# Fitting a nanobody to a hydrophobic site on HMG-CoA reductase

How can a binder cover an oily surface while accommodating the charges and polar groups scattered across it? This site on hydroxymethylglutaryl-CoA reductase from a Chloroflexota bacterium mixes leucines, prolines and other nonpolar residues with lysines, a glutamate and exposed backbone. All structures and binding effects described here are computed, and none comes from experiment.

Target sequence: MLLIPPALLSKLYVKGSLNCSPENSEFKLKNVLAPSTIIGFEKVEVDGAPYPLDKVLLSKKNSVRLAASVTPQAPFLLNINEEVKVTLEGLKLSPGFHRIALHLESKEVGEVEIPVEDTVWES

Starting nanobody (VHH): QVQLVESGGGLVQAGDSLRLSCAASGRTSGVYLDGWFRQALGKEREFVAVINSAIGFTYYTDSVKGRFTISRDNAKNTVYLQMNSLKPEDTAVYYCARLVFSFNDDTGSYDLYEYWGQGTQVTVSS

Here is the predicted structure of the unmutated complex.
């Protein structure tokens, strides 16, 4: 969308929600902007390196979807004010600053990059 | 259909304040974003601020943060841009816009509609 600056998309990330367990890394997005029909993921990057889409889970209140399973025929609807937990299975992040980027396609606005930047602290 | 009409522009001195209004007429169903954009002479139109109709989320371009405030009066169907501490760099034609997301039961997705005002000139002298 030409009307919405790319830097605005960083505001969908719930600051402080990037969390690492021994098995997984996860973070939260909250759709504070506009409803979207997500029809696919092009890629997910972790610190600049691609991460497998079949290891990325999208969790809403009562449902879980693989990012790899999102297609125009089986879209992922994200309404305004909804929160989505994104889980990267098998990803262990070291303490320090990390950058994750979700590259997806919205039926309404086209290709979208959602940047997630945060610091993982030593536990 | 939605029509947007801006008002409140004018010639002011650096450091002054000005409030722009964007009156919307017509019905809007669904979720929408109201925004302000500006275009200085010889430059491309740039984003200034946005407000979300549903939850009141706001976002501002860096050059206006702390000086400009976008707000909304639902009863008057009007969006405002309060511009404080104006600088000559703020000189531009200011446009309001509304981006409407209307759920289409037939397709199971949202139709997107863009509406623009005709603009109001803001000139800030040094």
């Amino acid at each position: 969308m030409l009307l919405i600056p790319p830097a605005l998309l960083s505001k969908l990330y719930v600051k402080g929600s990037l969390n690492c367990s021994p098995e997984n890394s996860e973070f939260k997005l909250k759709n504070v902007l506009a409803p979207s029909t997500i029809i696919g993921f092009e890629k997910v990057e972790v610190d600049g390196a691609p991460y497998p889409l079949d290891k990325v889970l999208l969790s809403k209140k009562n449902s879980v979807r693989l990012a790899a399973s999102v297609t125009p025929q089986a879209p992922f609807l994200l309404n305004i004010n909804e929160e989505v937990k994104v889980t990267l299975e098998g990803l262990k992040l070291s303490p320090g600053f990390h950058r994750i980027a979700l590259h997806l396609e919205s039926k309404e606005v086209g290709e979208v990059e959602i940047p997630v930047e945060d610091t993982v602290w030593e536990s | 259909q939605v029509q947007l009409v801006e008002s409140g522009g004018g010639l002011v001195q650096a450091g002054d304040s000005l409030r722009l209004s964007c009156a919307a007429s017509g019905r809007t169903s669904g979720v929408y974003l109201d925004g302000w954009f500006r275009q200085a002479l010889g430059k491309e139109r740039e984003f200034v601020a946005v407000i979300n109709s549903a939850i009141g989320f706001t976002y501002y371009t860096d050059s206006v943060k702390g000086r400009f405030t976008i707000s909304r009066d639902n009863a008057k169907n009007t969006v405002y841009l309060q511009m404080n501490s104006l600088k000559p760099e703020d000189t531009a034609v200011y446009y309001c816009a509304r981006l409407v997301f209307s759920f289409n039961d037939d397709t199971g997705s949202y139709d997107l509609y863009e509406y623009w005002g005709q603009g109001t000139q803001v000139t800030v002298s040094s």

Numbering is sequential along each chain, without an antibody scheme. Target residues are labelled as such, and all others belong to the binder. Each step edits the template, the best design so far, and edits carry forward only when they improve on it.

## The aromatic contacts and their neighbors

Step 1 changes Phe57 to Leu in CDR2 and Tyr110 to Asn in CDR3. Phe57 rests on target Leu8, Lys11 and Val32, while Tyr110 lies against target Pro35 and Glu108 and hydrogen-bonds to target Asn79. Predicted binding is much weaker. The variant has no reliable placement, possibly because both loops lose a broad ring at once.

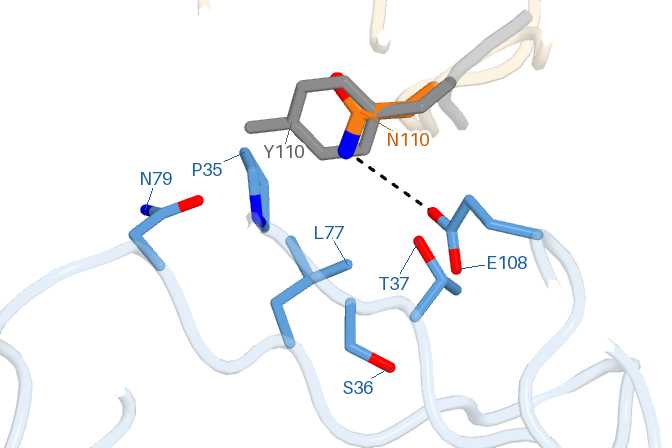
Tyr110 to Asn near target Pro35, Asn79 and Glu108, with the old side chain gray, the new one orange and target residues blue. In every panel, a dashed line is a polar contact in that particular model; some don't hold up in repeat predictions, and the text doesn't count them.

Step 2 makes two CDR3 edits, Phe101 to Glu and Glu114 to Val. Phe101 covers target Ala34, Pro35 and Glu108, and Glu114 meets target Leu3. The pair is expected to reduce affinity sharply. The new geometry is uncertain, but a carboxylate at 101 could both sacrifice nonpolar contact and repel target Glu108.

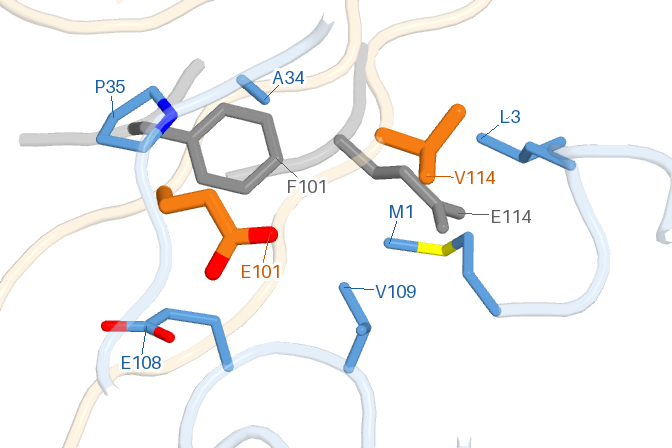
Phe101 to Glu and Glu114 to Val, overlaid on the template's pose near target Leu3, Pro35 and Glu108.

In step 3, the edits are Leu33 to Arg in CDR1 and Val50 to Asn in CDR2. Binder Leu33 touches target Leu33, and Val50 grazes target Leu8. The variant underperforms badly in silico. No dependable complex emerges, perhaps because polar groups are costly to bury against leucines.

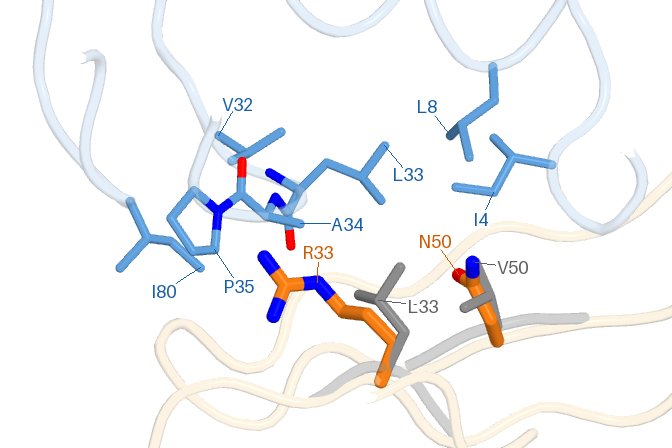
Leu33 to Arg and Val50 to Asn, overlaid on the template's pose near target Leu8 and Leu33.

Step 4 combines Tyr59 to Arg with Phe101 to Leu. Tyr59, in CDR2, leans on the target helix at Leu8 and Lys11, and Phe101 meets target Ala34, Pro35 and Glu108. The combination is predicted to be strongly deleterious. Its contacts cannot be assigned, though arginine might repel the lysine and leucine might cover less surface.

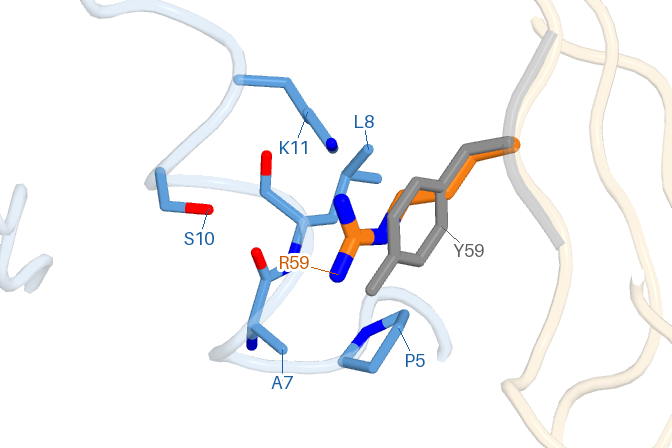
Tyr59 to Arg, overlaid on the template's pose beside target Leu8 and Lys11.

Step 5 changes Asn52 to Asp and Tyr59 to Met, both in CDR2. Asn52 hydrogen-bonds to the backbone of target Leu33, while Tyr59 contacts target Leu8 and Lys11. This design is predicted to bind far more weakly. Its pose is unresolved, and either the lost amide donor or the lost ring could be responsible.

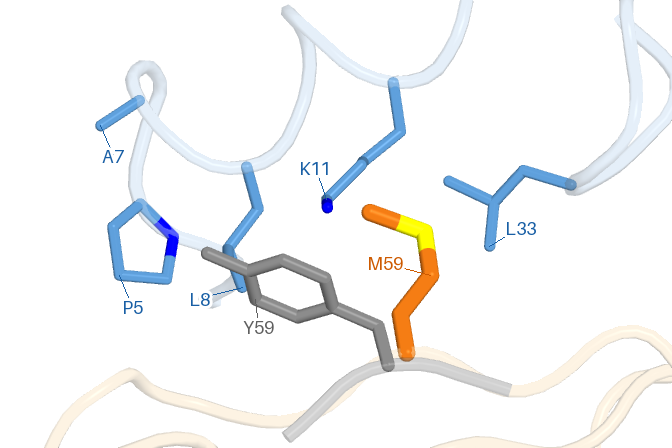
Tyr59 to Met beside target Pro5, Leu8 and Lys11.

Step 6 takes Leu112 to Phe and Glu114 to Asp in CDR3. Leu112 only brushes target Glu108 and Val109, and Glu114 rests on target Leu3. Expected affinity falls steeply. Phe112 reaches target Ala34 and Glu108, but Asp114 leaves target Leu3, Asn52 loses its backbone hydrogen bond, and Ala54 parts from target Ile80. The local gain may come at the price of shifting the whole binder.

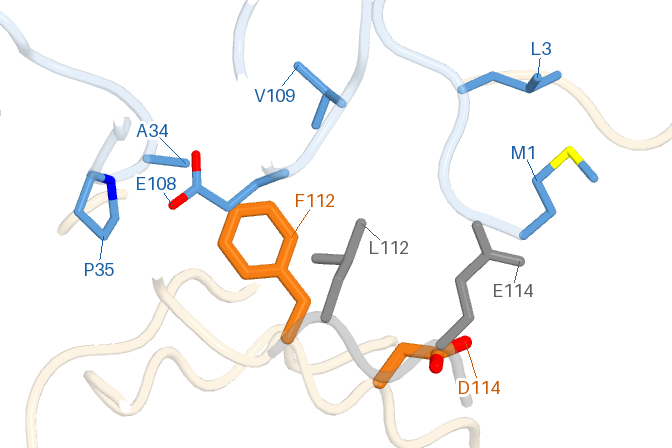
Leu112 to Phe and Glu114 to Asp near target Met1, Leu3, Ala34 and Glu108.

Step 7 pairs Phe57 to Ile with Ser109 to Ala. Phe57 spans target Leu8, Lys11 and Val32, while Ser109, in CDR3, touches target Thr37 and hydrogen-bonds to target Lys107. Predicted binding is much weaker. With no trustworthy structure, the effects of removing the ring and the hydroxyl cannot be separated.

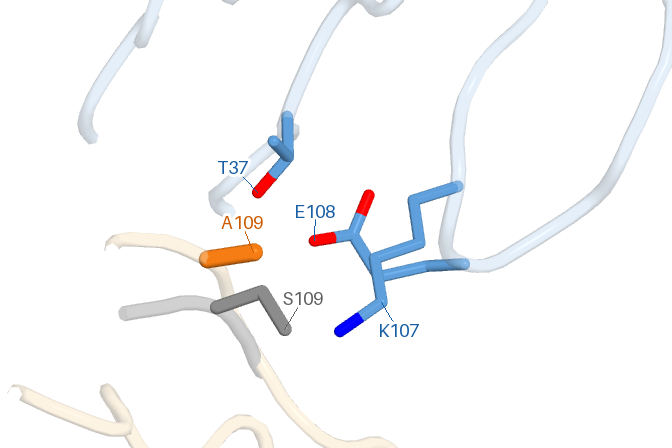
Ser109 to Ala beside target Thr37 and Lys107.

Step 8 changes Phe57 to Ser and Phe101 to Leu, whose original rings sit around target Leu8 and Pro35, respectively. The variant greatly underperforms in silico. It finds no convincing orientation, plausibly because too much nonpolar surface is gone.

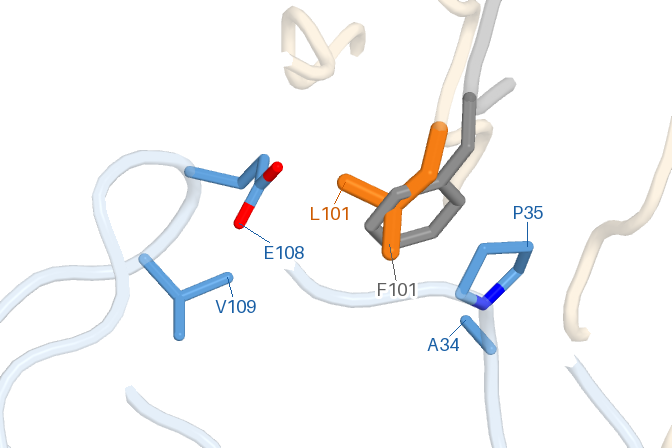
Phe101 to Leu near target Ala34, Pro35 and Glu108.

## The surface around target Pro35, Thr37 and Leu77

Step 9 changes Tyr110 to Phe and Tyr113 to Ser. Tyr110 contacts target Pro35, Asn79 and Glu108, whereas Tyr113, also in CDR3, has no lasting target partner. The pair is expected to enhance affinity, and this variant becomes the template.

Phe110 gives up the hydrogen bond to target Asn79 but adds contact with target Ser36, Thr37 and Leu77. Its backbone hydrogen bonding moves from target Glu108 to target Thr37 and Lys107. Nearby, Phe103 meets target Leu77, and Asp111 forms a salt bridge with target Lys107. Removing the hydroxyl may let the loop settle more closely, although Ser113 could also contribute.

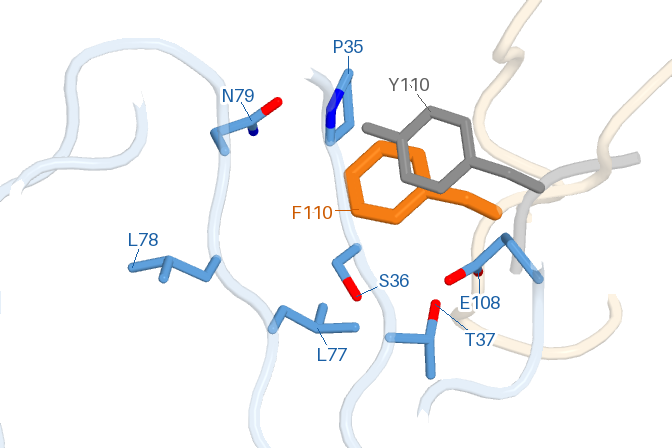
Tyr110 to Phe among target Pro35, Ser36, Thr37 and Leu77.

Step 10 combines Phe57 to Leu with Ser109 to Trp. In this template, Phe57 touches target Lys11, Val32 and Leu33, and Ser109 engages target Thr37 and Lys107. The edits are predicted to be highly deleterious. Leu57 keeps the same partners, and Trp109 extends to target Ile39, Pro72 and Pro75 but loses the hydrogen bond to target Lys107. Phe110 also slips off target Thr37, suggesting that extra surface does not make up for a disturbed fit.

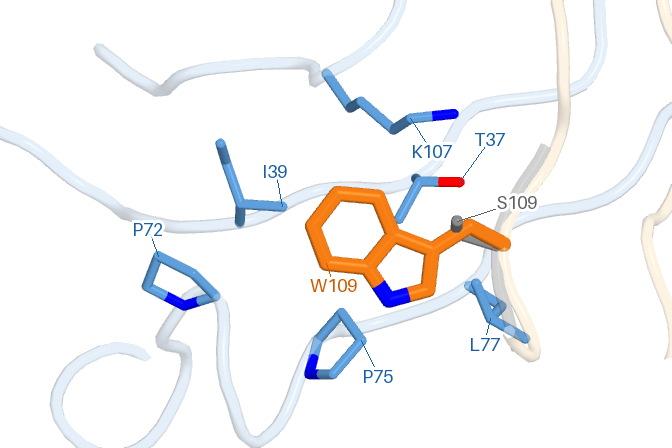
Ser109 to Trp near target Thr37, Ile39, Pro72, Pro75 and Lys107.

Step 11 takes Ile55 to Leu in CDR2 and Ser109 to Thr. Ile55 sits against target Val32, and Ser109 against target Thr37 and Lys107. The design is predicted to bind more tightly, so both edits enter the template. Leu55 additionally reaches target Ile80 and Asn81, Thr109 preserves the hydrogen bond to target Lys107, and Phe110 gains contact with target Asn79. Either change in branching might improve the fit while retaining the original chemistry.

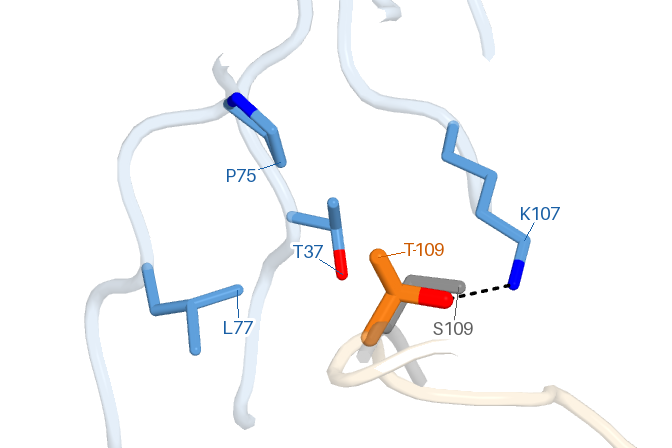
Ser109 to Thr beside target Thr37, Leu77 and Lys107.

Step 12 changes Tyr59 to Arg and Phe110 to Val. Tyr59 lies on target Leu8 and Lys11, and Phe110 fills the space bounded by target Pro35, Leu77 and Glu108. Predicted binding is far weaker. The binder cannot be placed with confidence; valine is probably too small, and arginine may be unwelcome beside the lysine.

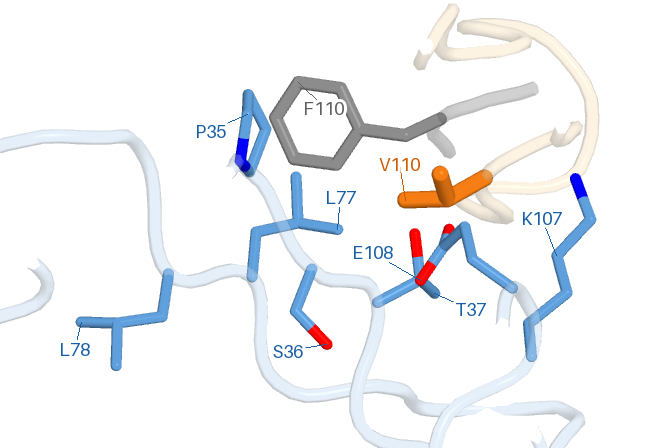
Phe110 to Val, overlaid on the template's pose among target Pro35, Leu77 and Glu108.

Step 13 joins Leu33 to Phe with Phe110 to Tyr. Binder Leu33 meets target Leu33 and Ala34, while the partners of Phe110 include target Pro35, Leu77 and Asn79. In silico, the variant underperforms by a wide margin. Phe33 keeps the leucine's partners and Tyr110 hydrogen-bonds to target Asn79. However, Leu55 loses target Ile80 and Asn81, and Asn52 loses a bond to the backbone of target Val32. Added bulk at either position may displace CDR2.

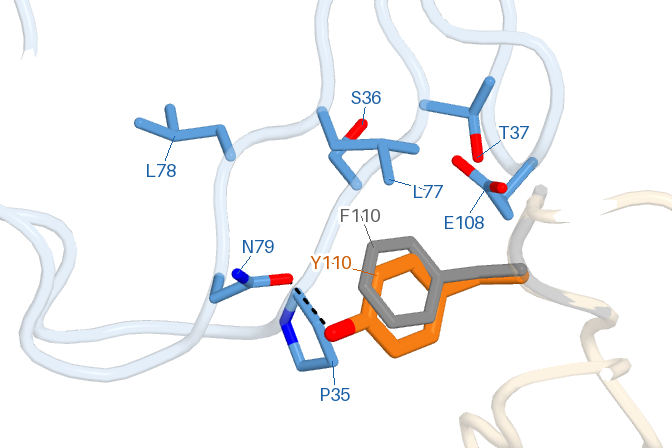
Phe110 to Tyr near target Pro35, Leu77 and Asn79.

## The target helix and the adjoining loops

Step 14 makes one edit, Tyr59 to Lys, at the position touching target Leu8 and Lys11. It is expected to reduce affinity greatly. Lys59 still reaches target Leu8, but its positive charge sits close to target Lys11. Repulsion and loss of the ring are the likely costs, consistent with the earlier arginine variants.

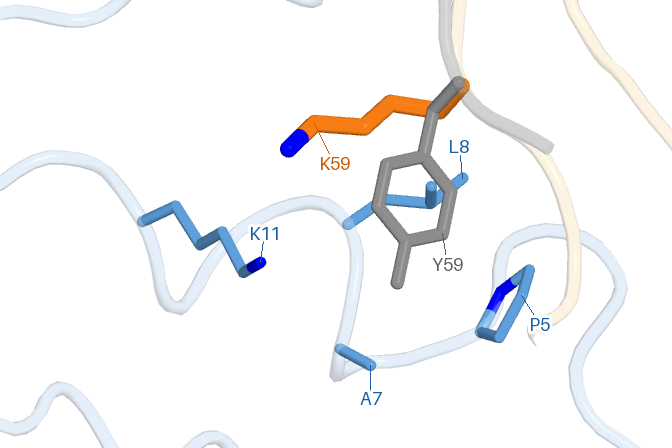
Tyr59 to Lys beside target Leu8 and Lys11.

Step 15 changes Tyr59 to Trp, starting from the same contacts with target Leu8 and Lys11. Predicted binding is stronger, and Trp59 joins the template. The indole keeps those partners and adds target Pro5 and Ala7, while framework residues Phe47 and Trp116 gain target Ile4 and Leu2, respectively. A broad, uncharged ring seems to cover this helix better than the flexible chains tried here.

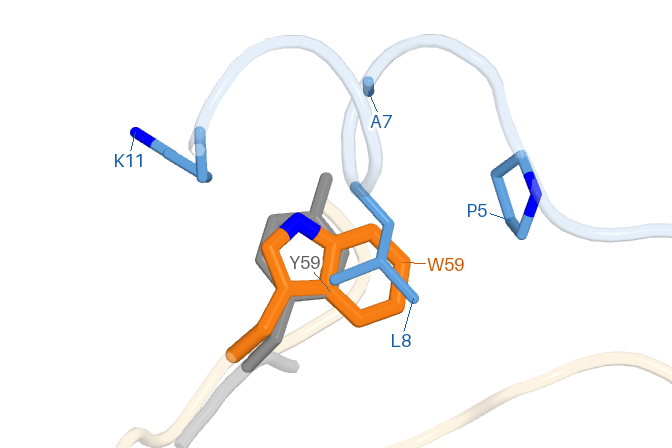
Tyr59 to Trp beside target Pro5, Ala7, Leu8 and Lys11.

Step 16 pairs Val31 to Ile in CDR1 with Leu112 to Gly. Val31 touches target Pro35, and Leu112 now rests on target Glu108. The variant is predicted to bind much more weakly. Ile31 adds target Ile80, but Gly112 scarcely reaches target Glu108, and contacts with target Ile4, Leu8 and Leu33 thin out. Glycine may loosen CDR3, or isoleucine may nudge the binder aside.

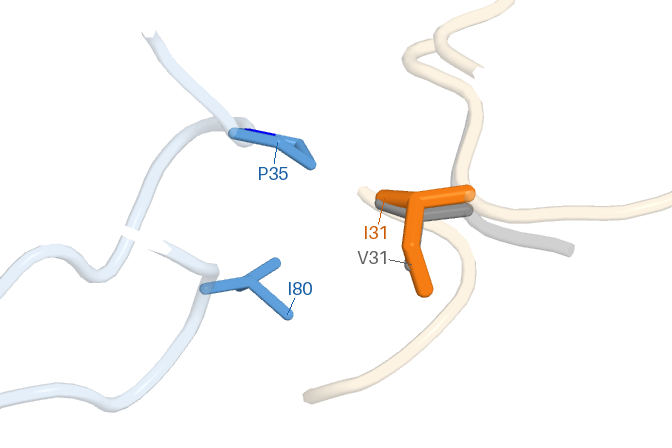
Val31 to Ile near target Pro35 and Ile80.

Step 17 takes Phe57 to Gly, where the ring touches target Leu8, Lys11, Val32 and Leu33. The edit is predicted to be severely deleterious. Gly57 holds no persistent contact, and Trp59 trades target Pro5 for target Val32 and Leu33, as if drifting into the vacancy. The phenyl ring probably bridges helix and loop, which fits the earlier results with Leu, Ile and Ser.

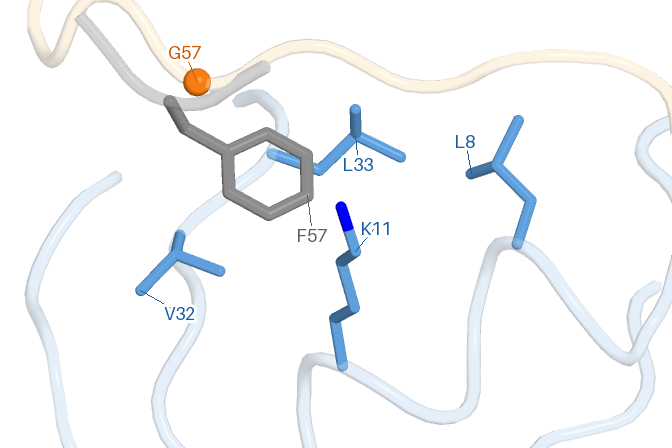
Phe57 to Gly near target Leu8, Lys11, Val32 and Leu33.

Step 18 changes Phe110 to Tyr alone. Phe110 contacts target Pro35, Ser36, Leu77, Asn79 and Glu108. Predicted binding is far weaker. Tyr110 keeps these partners, touches target Thr37 and adds a hydrogen bond to target Asn79, so the contacts do not explain the result. One possibility is that stripping water from the hydroxyl costs more than the bond returns.

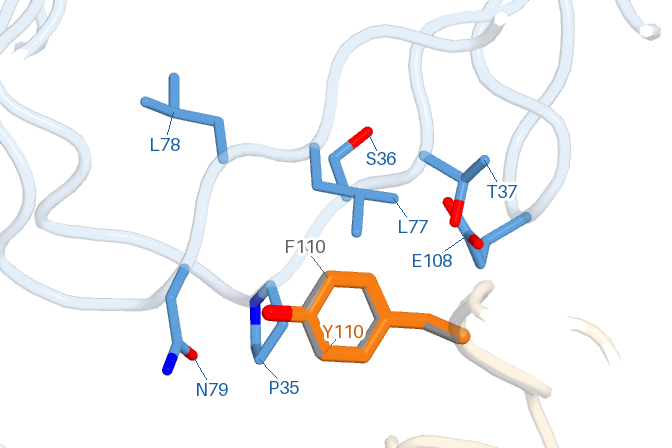
Phe110 to Tyr among target Pro35, Thr37, Leu77 and Asn79.

## The whole interface

The best design is the template from step 15, which carries Ile55 to Leu, Tyr59 to Trp, Ser109 to Thr, Tyr110 to Phe and Tyr113 to Ser. It is predicted to bind far more tightly than the starting nanobody, with a confidently modelled interface.

Final sequence: QVQLVESGGGLVQAGDSLRLSCAASGRTSGVYLDGWFRQALGKEREFVAVINSALGFTWYTDSVKGRFTISRDNAKNTVYLQMNSLKPEDTAVYYCARLVFSFNDDTGTFDLSEYWGQGTQVTVSS

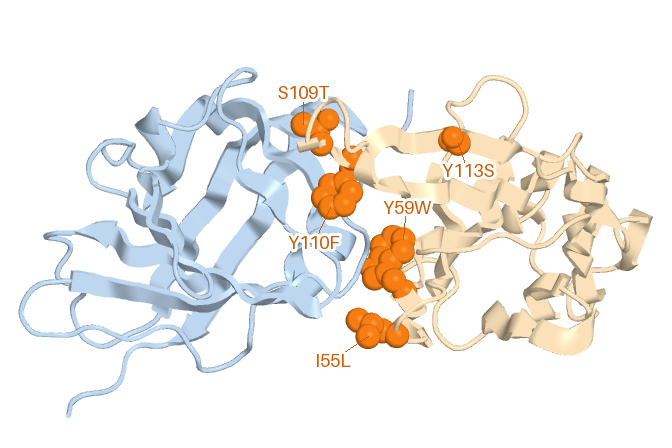
The final complex, with the target pale blue, the binder pale orange and side chains that differ from the start as orange spheres.

The predictions favor aromatic side chains over the target's nonpolar patches. Single edits give the clearest support for Trp59 along the helix, Phe57 between helix and loop, and Phe110, without a hydroxyl, between target Pro35 and Leu77.

Paired edits suggest, less firmly, keeping Phe101 over target Pro35, leucines at 33, 55 and 112, and a small hydroxyl-bearing residue such as Thr at 109. In the favored model, polar residues have specific partners: Asn52 bonds to the backbone of target Val32 and Leu33, while Thr109 and Asp111 engage target Lys107.

The predictions disfavor shrinking the interface rings, placing positive charge beside target Lys11, and putting polar groups against its leucines. They also argue against adding bulk or a hydrogen bond merely to gain a contact, especially when established contacts elsewhere give way.